Designing a minibinder against phosphoribosylanthranilate isomerase

The target is phosphoribosylanthranilate isomerase from Spirosomataceae.

Target sequence: MLKKEVLVNGISNLSDARYCAGMFVDYLCFELNADHPDFIPVEKMVEIKNWVSGPKIGGRISNWPEELTNEQWQDLGLDFIIIDDISLINASRARVGELFFEVKESSDTQDLDNFEHILISDDSLVGQINHASLFVGGNIGLDNLEEKVENEAIKGLALKGNHEDKPGESKYEDLMDVLEALEEED

Starting binder: MRELTEKERAVVKNFIRQGEAALRGKASPEELAHLAINMYTAAKRVVGALSEEERRLFEIILEGIERKDYDAVYEEVSKLISELIKLLKKRLAQ

In silico complex, binder last:
Amino acid sequence: MLKKEVLVNGISNLSDARYCAGMFVDYLCFELNADHPDFIPVEKMVEIKNWVSGPKIGGRISNWPEELTNEQWQDLGLDFIIIDDISLINASRARVGELFFEVKESSDTQDLDNFEHILISDDSLVGQINHASLFVGGNIGLDNLEEKVENEAIKGLALKGNHEDKPGESKYEDLMDVLEALEEED
Amino acid sequence: MRELTEKERAVVKNFIRQGEAALRGKASPEELAHLAINMYTAAKRVVGALSEEERRLFEIILEGIERKDYDAVYEEVSKLISELIKLLKKRLAQ
């Protein structure tokens, strides 16, 4: 198993999702905001989700798309949503059971106990966040991984999925290197 | 041997299902090669020490993926998937 809980953002293809499942990643997250470069349409997310078991499946939402009803979102069976705007709590709670709140700046450090998980991408915020389930992303690589694994204030790591540099091409090397370094020894 | 968690059981069952479907066979050689690697990854974690032959097949398949020569490793892919299905089924029974 992995030394820390792992969330992988920006899943874009079935092979990467399967790889993450086989590495026992805890959370697979799709980018559902249409303006984001890693955006995946809901239909493609459903196609991938139907072939993957094990990880919890969720999405990043900064503005809920209007084309689906609450019932249709609930029927998709997403396990979690990552939001960055507290005004989205009620809509998100109507649709999923777990929320990640992404804190982007030190000014966003309000009462965070309303969320199951907190996500940050700026390491300088670790000391300012007091939460039982803190996930840290951003610039994670082999050169800083050990420090984050040893930090008991960090519950999990948020890694980025492989980008397709060319259509249909999957890259294993960056995500694989980090996940292999996170493996517990026997 | 420790018991598998419910998460581990779900992953293993899903890979067995996908491996069996792929061997019945409408998957492309490229899709099969990636599935073999993904199944090996899961098996290594839940079965533990895999055989020298399985490790050899894995390395050959990885090299084939890097060269994008999926037809050249098709036999190794099929053999590895078959062996991993057996190992994963045995692990579930424990």

All structures and binding effects described here are predicted by computation, not measured.

Q: Binder E30, in helix 2, makes no lasting contact with the target. Would E30W tighten or loosen the grip?

A: Loosen it, by prediction. The tryptophan finds no steady partner either, and binder R45 loses its packing against target E183. The contacts offer no clear cause, and the starting design remains the current lead.

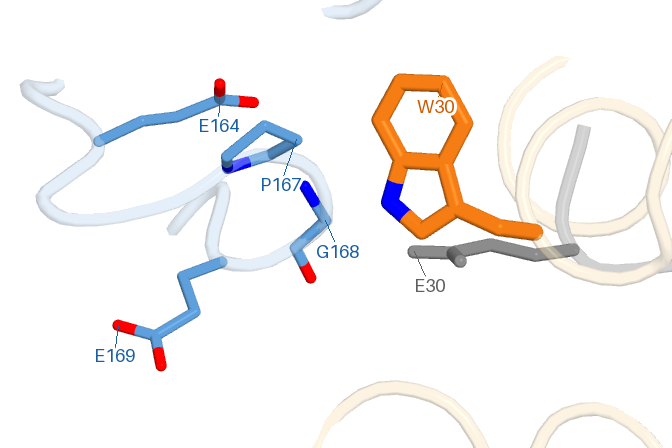
E30W near target E164, P167, G168 and E169, with the old side chain gray, the new one orange and target residues blue. In every panel, a dashed line is a polar contact in that particular model; the discussion ignores those that don't recur across predictions.

Q: Binder E8, in helix 1, rests against target M1 and F24. Is E8Q harmful or helpful?

A: Helpful, the prediction suggests, and this becomes the current lead. Q8 keeps only the F24 contact. A neutral amide may sit more comfortably than a negative charge beside that nonpolar ring.

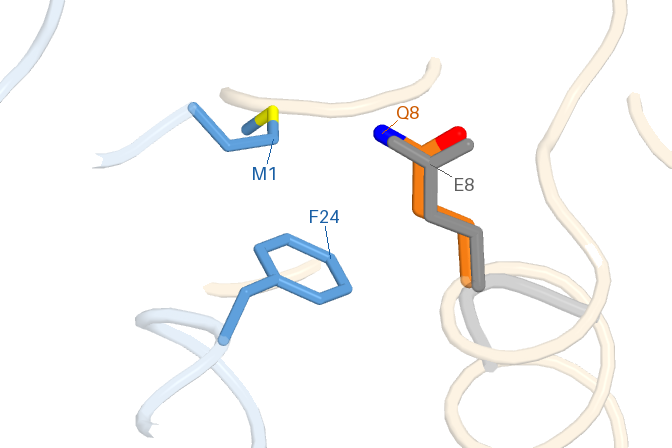
E8Q with target M1 and F24.

Q: Binder K86 lies in helix 4, away from the target. Does the K86T variant show enhanced affinity over the current lead?

A: No, predicted affinity is comparable, and K86 stays. Threonine is also out of the target's reach, which probably explains the indifference, although binder R45 loses a contact with target M1.

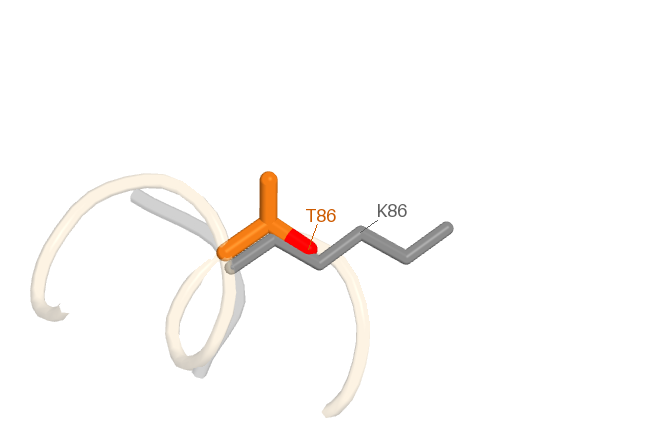
K86T, with no target residue near enough to draw.

Q: Binder V46, in helix 2, touches target F24. Would the V46A variant outcompete the current lead for the target?

A: No, it is expected to lose. Alanine falls short of F24, and binder K7 loses its hydrogen bond to the target's V25 backbone. The ring seems to need a larger nonpolar neighbor.

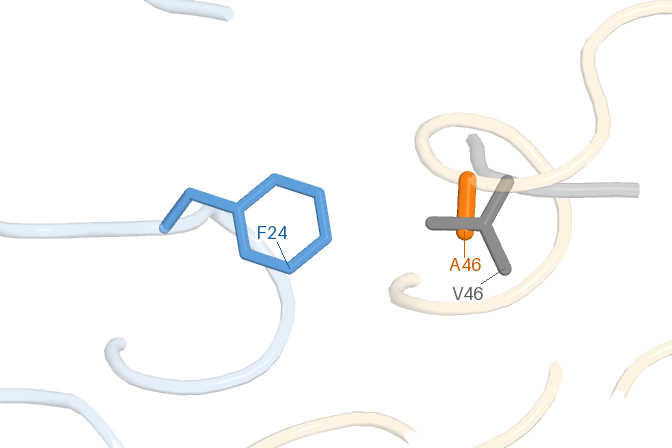
V46A with target F24.

Q: Binder K7, in helix 1, forms a salt bridge with target D26, hydrogen-bonds to the backbone of F24 and V25, and lies against F24 and G54. Could K7R give a tighter hold?

A: No, the modelled hold is looser, so lysine stays. Arginine keeps all those interactions and adds packing against D26, so the contacts do not explain the loss.

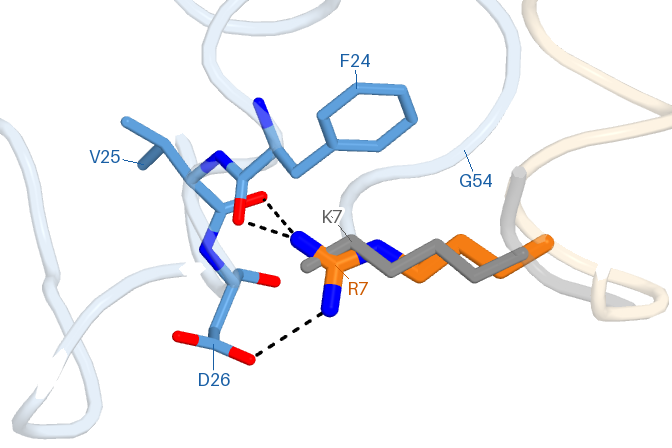
K7R with target F24, V25, D26 and G54.

Q: Binder Q18, in helix 1, touches target W51 and hydrogen-bonds to its backbone and to target R18. Is the Q18N variant a stronger binder than the current lead, or a weaker one?

A: A far stronger one, as computed, and it becomes the current lead. N18 keeps these interactions and also nestles against target R18. Binder N14 now reaches target V52, while binder R17 meets target W51 and hydrogen-bonds to the N50 backbone. The shorter amide may let the helix settle closer.

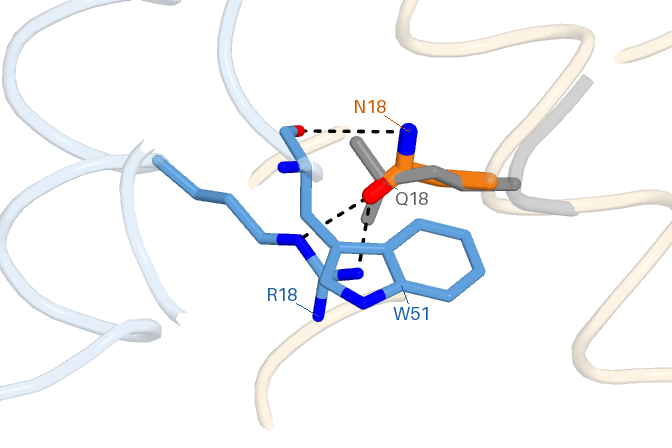
Q18N with target R18 and W51.

Q: Binder F15, in helix 1, presses against target R18 and G22. Would F15M tighten or loosen the grip?

A: Loosen it greatly, by prediction. Methionine reaches R18 but not G22. Glycine has no side chain, and a broad, rigid ring probably covers that spot better than a flexible chain does.

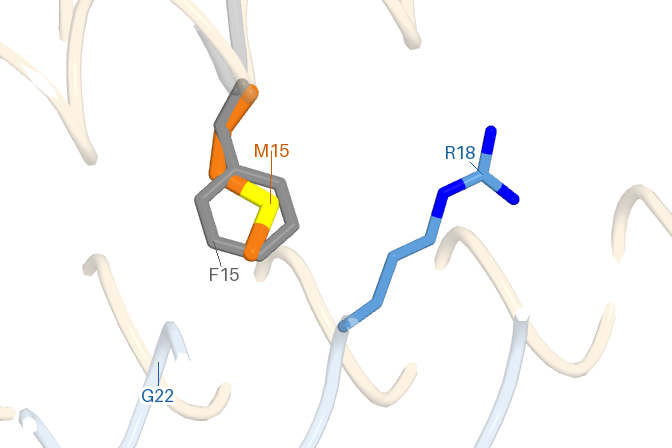
F15M with target R18 and G22.

Q: Binder A21, in helix 1, touches target W51. In helix 2, binder E31 forms a salt bridge with target R18, while binder R45 forms one with target E183 and lies along M23 and F24. Is combining A21S, E31D and R45Q harmful or helpful?

A: Very harmful to predicted binding. S21 only grazes W51, and D31 loses its salt bridge. Q45 still touches F24 and hydrogen-bonds to target E183 and the M1 backbone, but leaves M23. The lost charge pairs may matter, though this round isolates no single substitution.

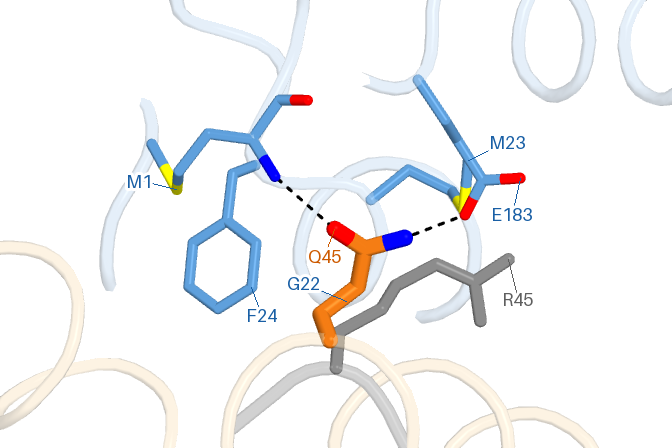
R45Q with target M1, G22, M23, F24 and E183.

Q: Binder R17, in helix 1, engages target W51 and the N50 backbone. In helix 2, binder N38 hydrogen-bonds to the target's S15 backbone and touches R18 and Y19, while binder A42 sits against target G22. Does a variant with R17K, N38Q and A42R show enhanced affinity?

A: No, computed affinity is sharply diminished, and the binder docks differently. K17 merely brushes target S53, Q38 hydrogen-bonds to target S15 and D16 and touches Y19 and M176, and R42 pairs with target E183. Arginine may not fit over G22, but any of the substitutions could contribute.

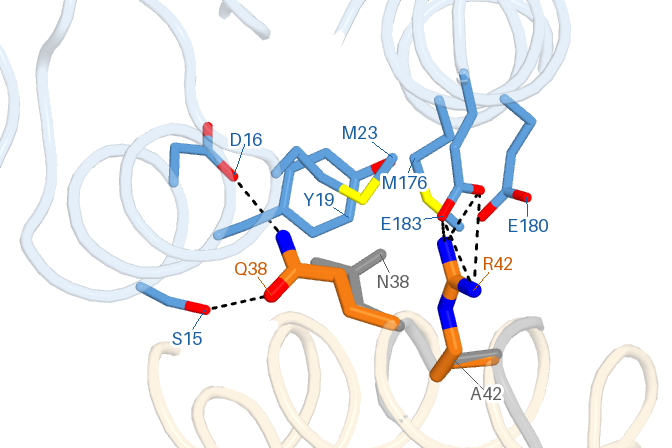
N38Q and A42R, with the old binder overlaid on the new pose, near target S15, D16, Y19, M176 and E183.

Q: In helix 2, binder E31 pairs with target R18, and binder T41 touches target Y19 and M23. Binder V77, in helix 4, has no steady target partner. Would a variant with E31D, T41V and V77A outcompete the current lead?

A: Yes, it is predicted to, and all three substitutions carry forward. V41 keeps threonine's partners, while D31 and A77 make no lasting target contact. Binder N38 gains a hydrogen bond to target S15, and binder R45 slips off target F24. Trading a hydroxyl for a methyl plausibly suits the nonpolar Y19 and M23 patch, though the credit cannot be assigned.

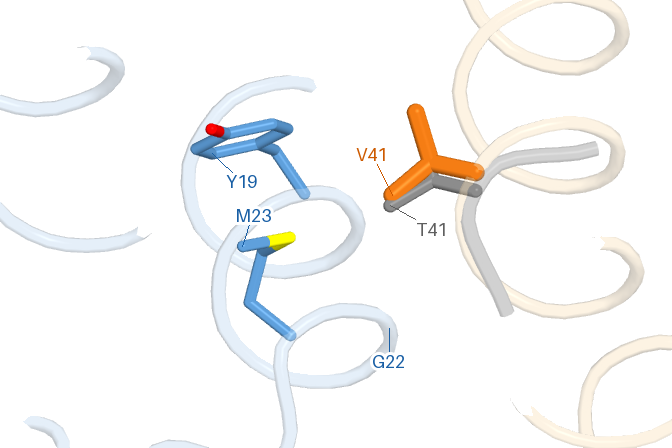
T41V with target Y19, G22 and M23.

Q: Binder R17 now contributes only its hydrogen bond to the target's N50 backbone. Could R17F give a tighter hold?

A: No, the expected hold stays similar, and R17 is kept. Phenylalanine gives up the bond and leans on target W51, perhaps an even trade. Binder R2 also gains a salt bridge with target D186.

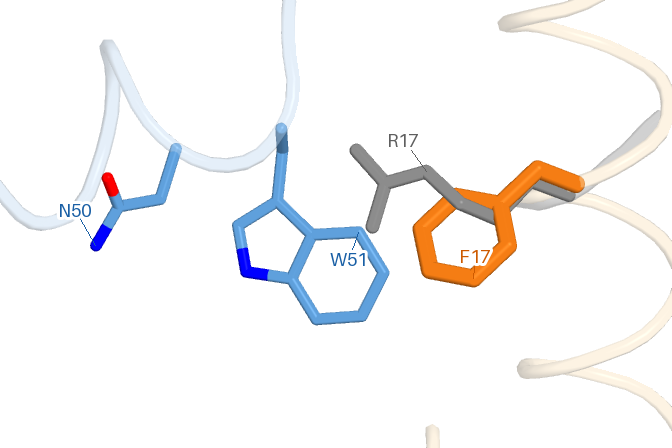
R17F with target N50 and W51.

Q: Binder R45 lies along target M23 and pairs with E183. Which better describes the R45W variant: stronger than the current lead, or weaker?

A: Much weaker, as modelled. Tryptophan spreads over target M1, L2, M23, F24 and E183, but the salt bridge disappears, as does a hydrogen bond from binder N38 to target S15. Broader contact apparently cannot replace these polar links.

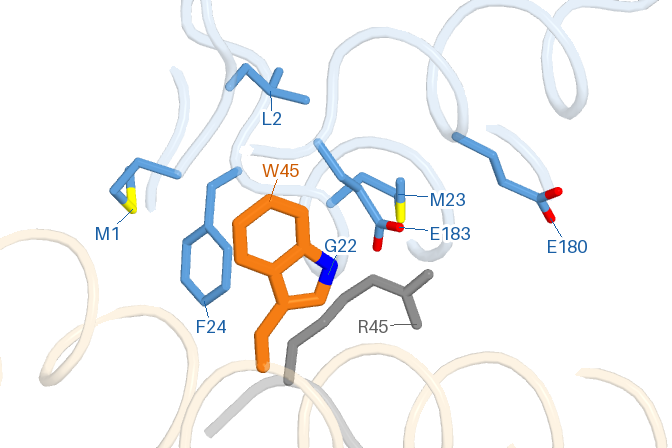
R45W with target M1, L2, M23, F24 and E183.

Q: In the current lead, binder N18 touches target R18 and W51 and hydrogen-bonds to the former. Would N18H tighten or loosen the grip?

A: Loosen it severely, by prediction. Histidine keeps those contacts and even bonds to the W51 backbone. However, binder N14, F15 and R17 lose target V52, G22 and N50, respectively. Like glutamine, the larger residue may prop the helix away.

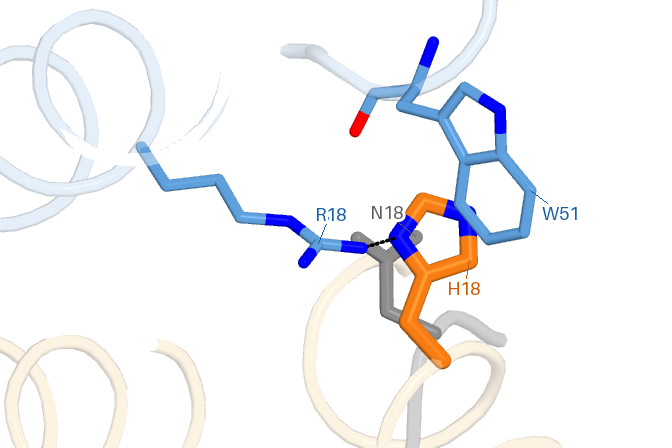
N18H with target R18 and W51.

Q: Binder V46 still rests against target F24. Is V46I harmful or helpful?

A: Neither, as computed, so valine stays. Isoleucine preserves the F24 contact that alanine loses, suggesting that reaching the ring is enough.

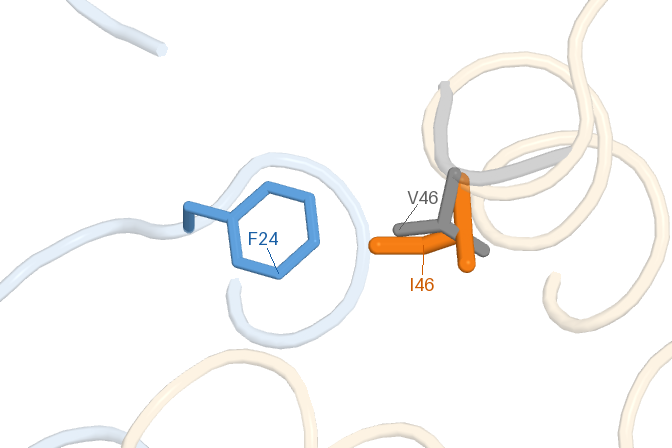
V46I with target F24.

Q: In helix 1, binder A10 skims target S53 and G54, binder F15 covers target R18 and G22, and binder R17 bonds to the target's N50 backbone. Does a variant with A10N, F15Y and R17Y show enhanced affinity?

A: No, predicted affinity is greatly diminished. N10 only grazes S53, and Y17 trades N50 for target W51. Y15 touches R18 and hydrogen-bonds to its backbone, but leaves G22. That echoes F15M and makes F15Y a suspect, though it is not tested alone.

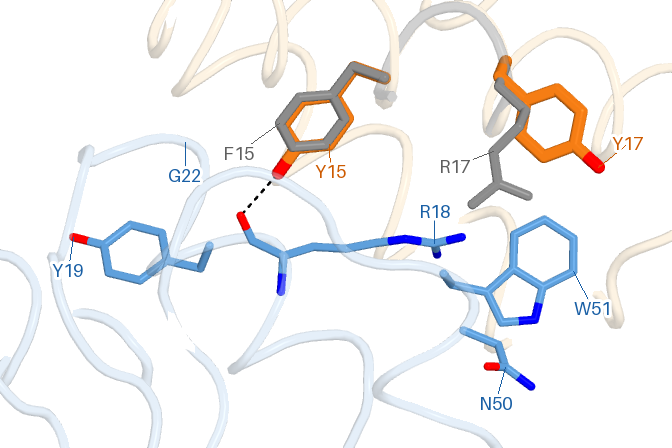
F15Y and R17Y with target R18, Y19, G22, N50 and W51.

Q: The ring of binder F15 spans target R18 and G22. Would the F15A variant outcompete the current lead?

A: No, it is expected to lose. Alanine holds neither contact, probably because it is too short. The contacts do not explain why the drop is smaller than with methionine.

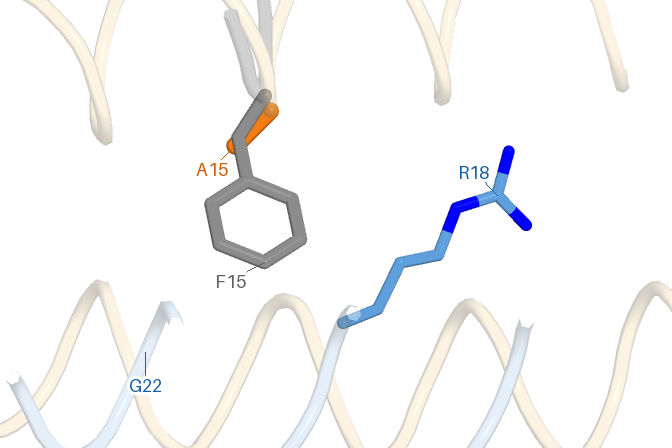
F15A with target R18 and G22.

The best design carries E8Q, Q18N, E31D, T41V and V77A. It is predicted to bind far better than the starting design, with a confidently modelled interface.

Final binder: MRELTEKQRAVVKNFIRNGEAALRGKASPEDLAHLAINMYVAAKRVVGALSEEERRLFEIILEGIERKDYDAVYEEASKLISELIKLLKKRLAQ

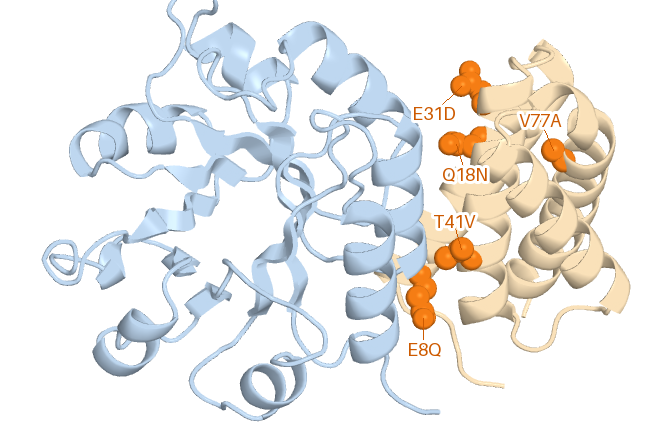
The final complex, with the target pale blue, the binder pale orange and the changed side chains as orange spheres.

On the binder's helix 1, the predictions favor phenylalanine at 15 to cover target R18 and G22, and a compact asparagine at 18 beside target R18 and W51. They prefer lysine to arginine at 7, opposite target D26, and neutral glutamine at 8, beside target F24. Position 17 accepts arginine or phenylalanine.

On helix 2, they favor arginine at 45 to pair with target E183, and valine or isoleucine at 46 to reach target F24. Asparagine at 38, valine at 41 and alanine at 42 have support only from combined substitutions. The predictions argue against replacing binder F15, enlarging 18, shrinking 46, or putting tryptophan at 30 or 45. Extra contacts at one position can come with weaker modelled binding, so each substitution is best judged across the whole interface.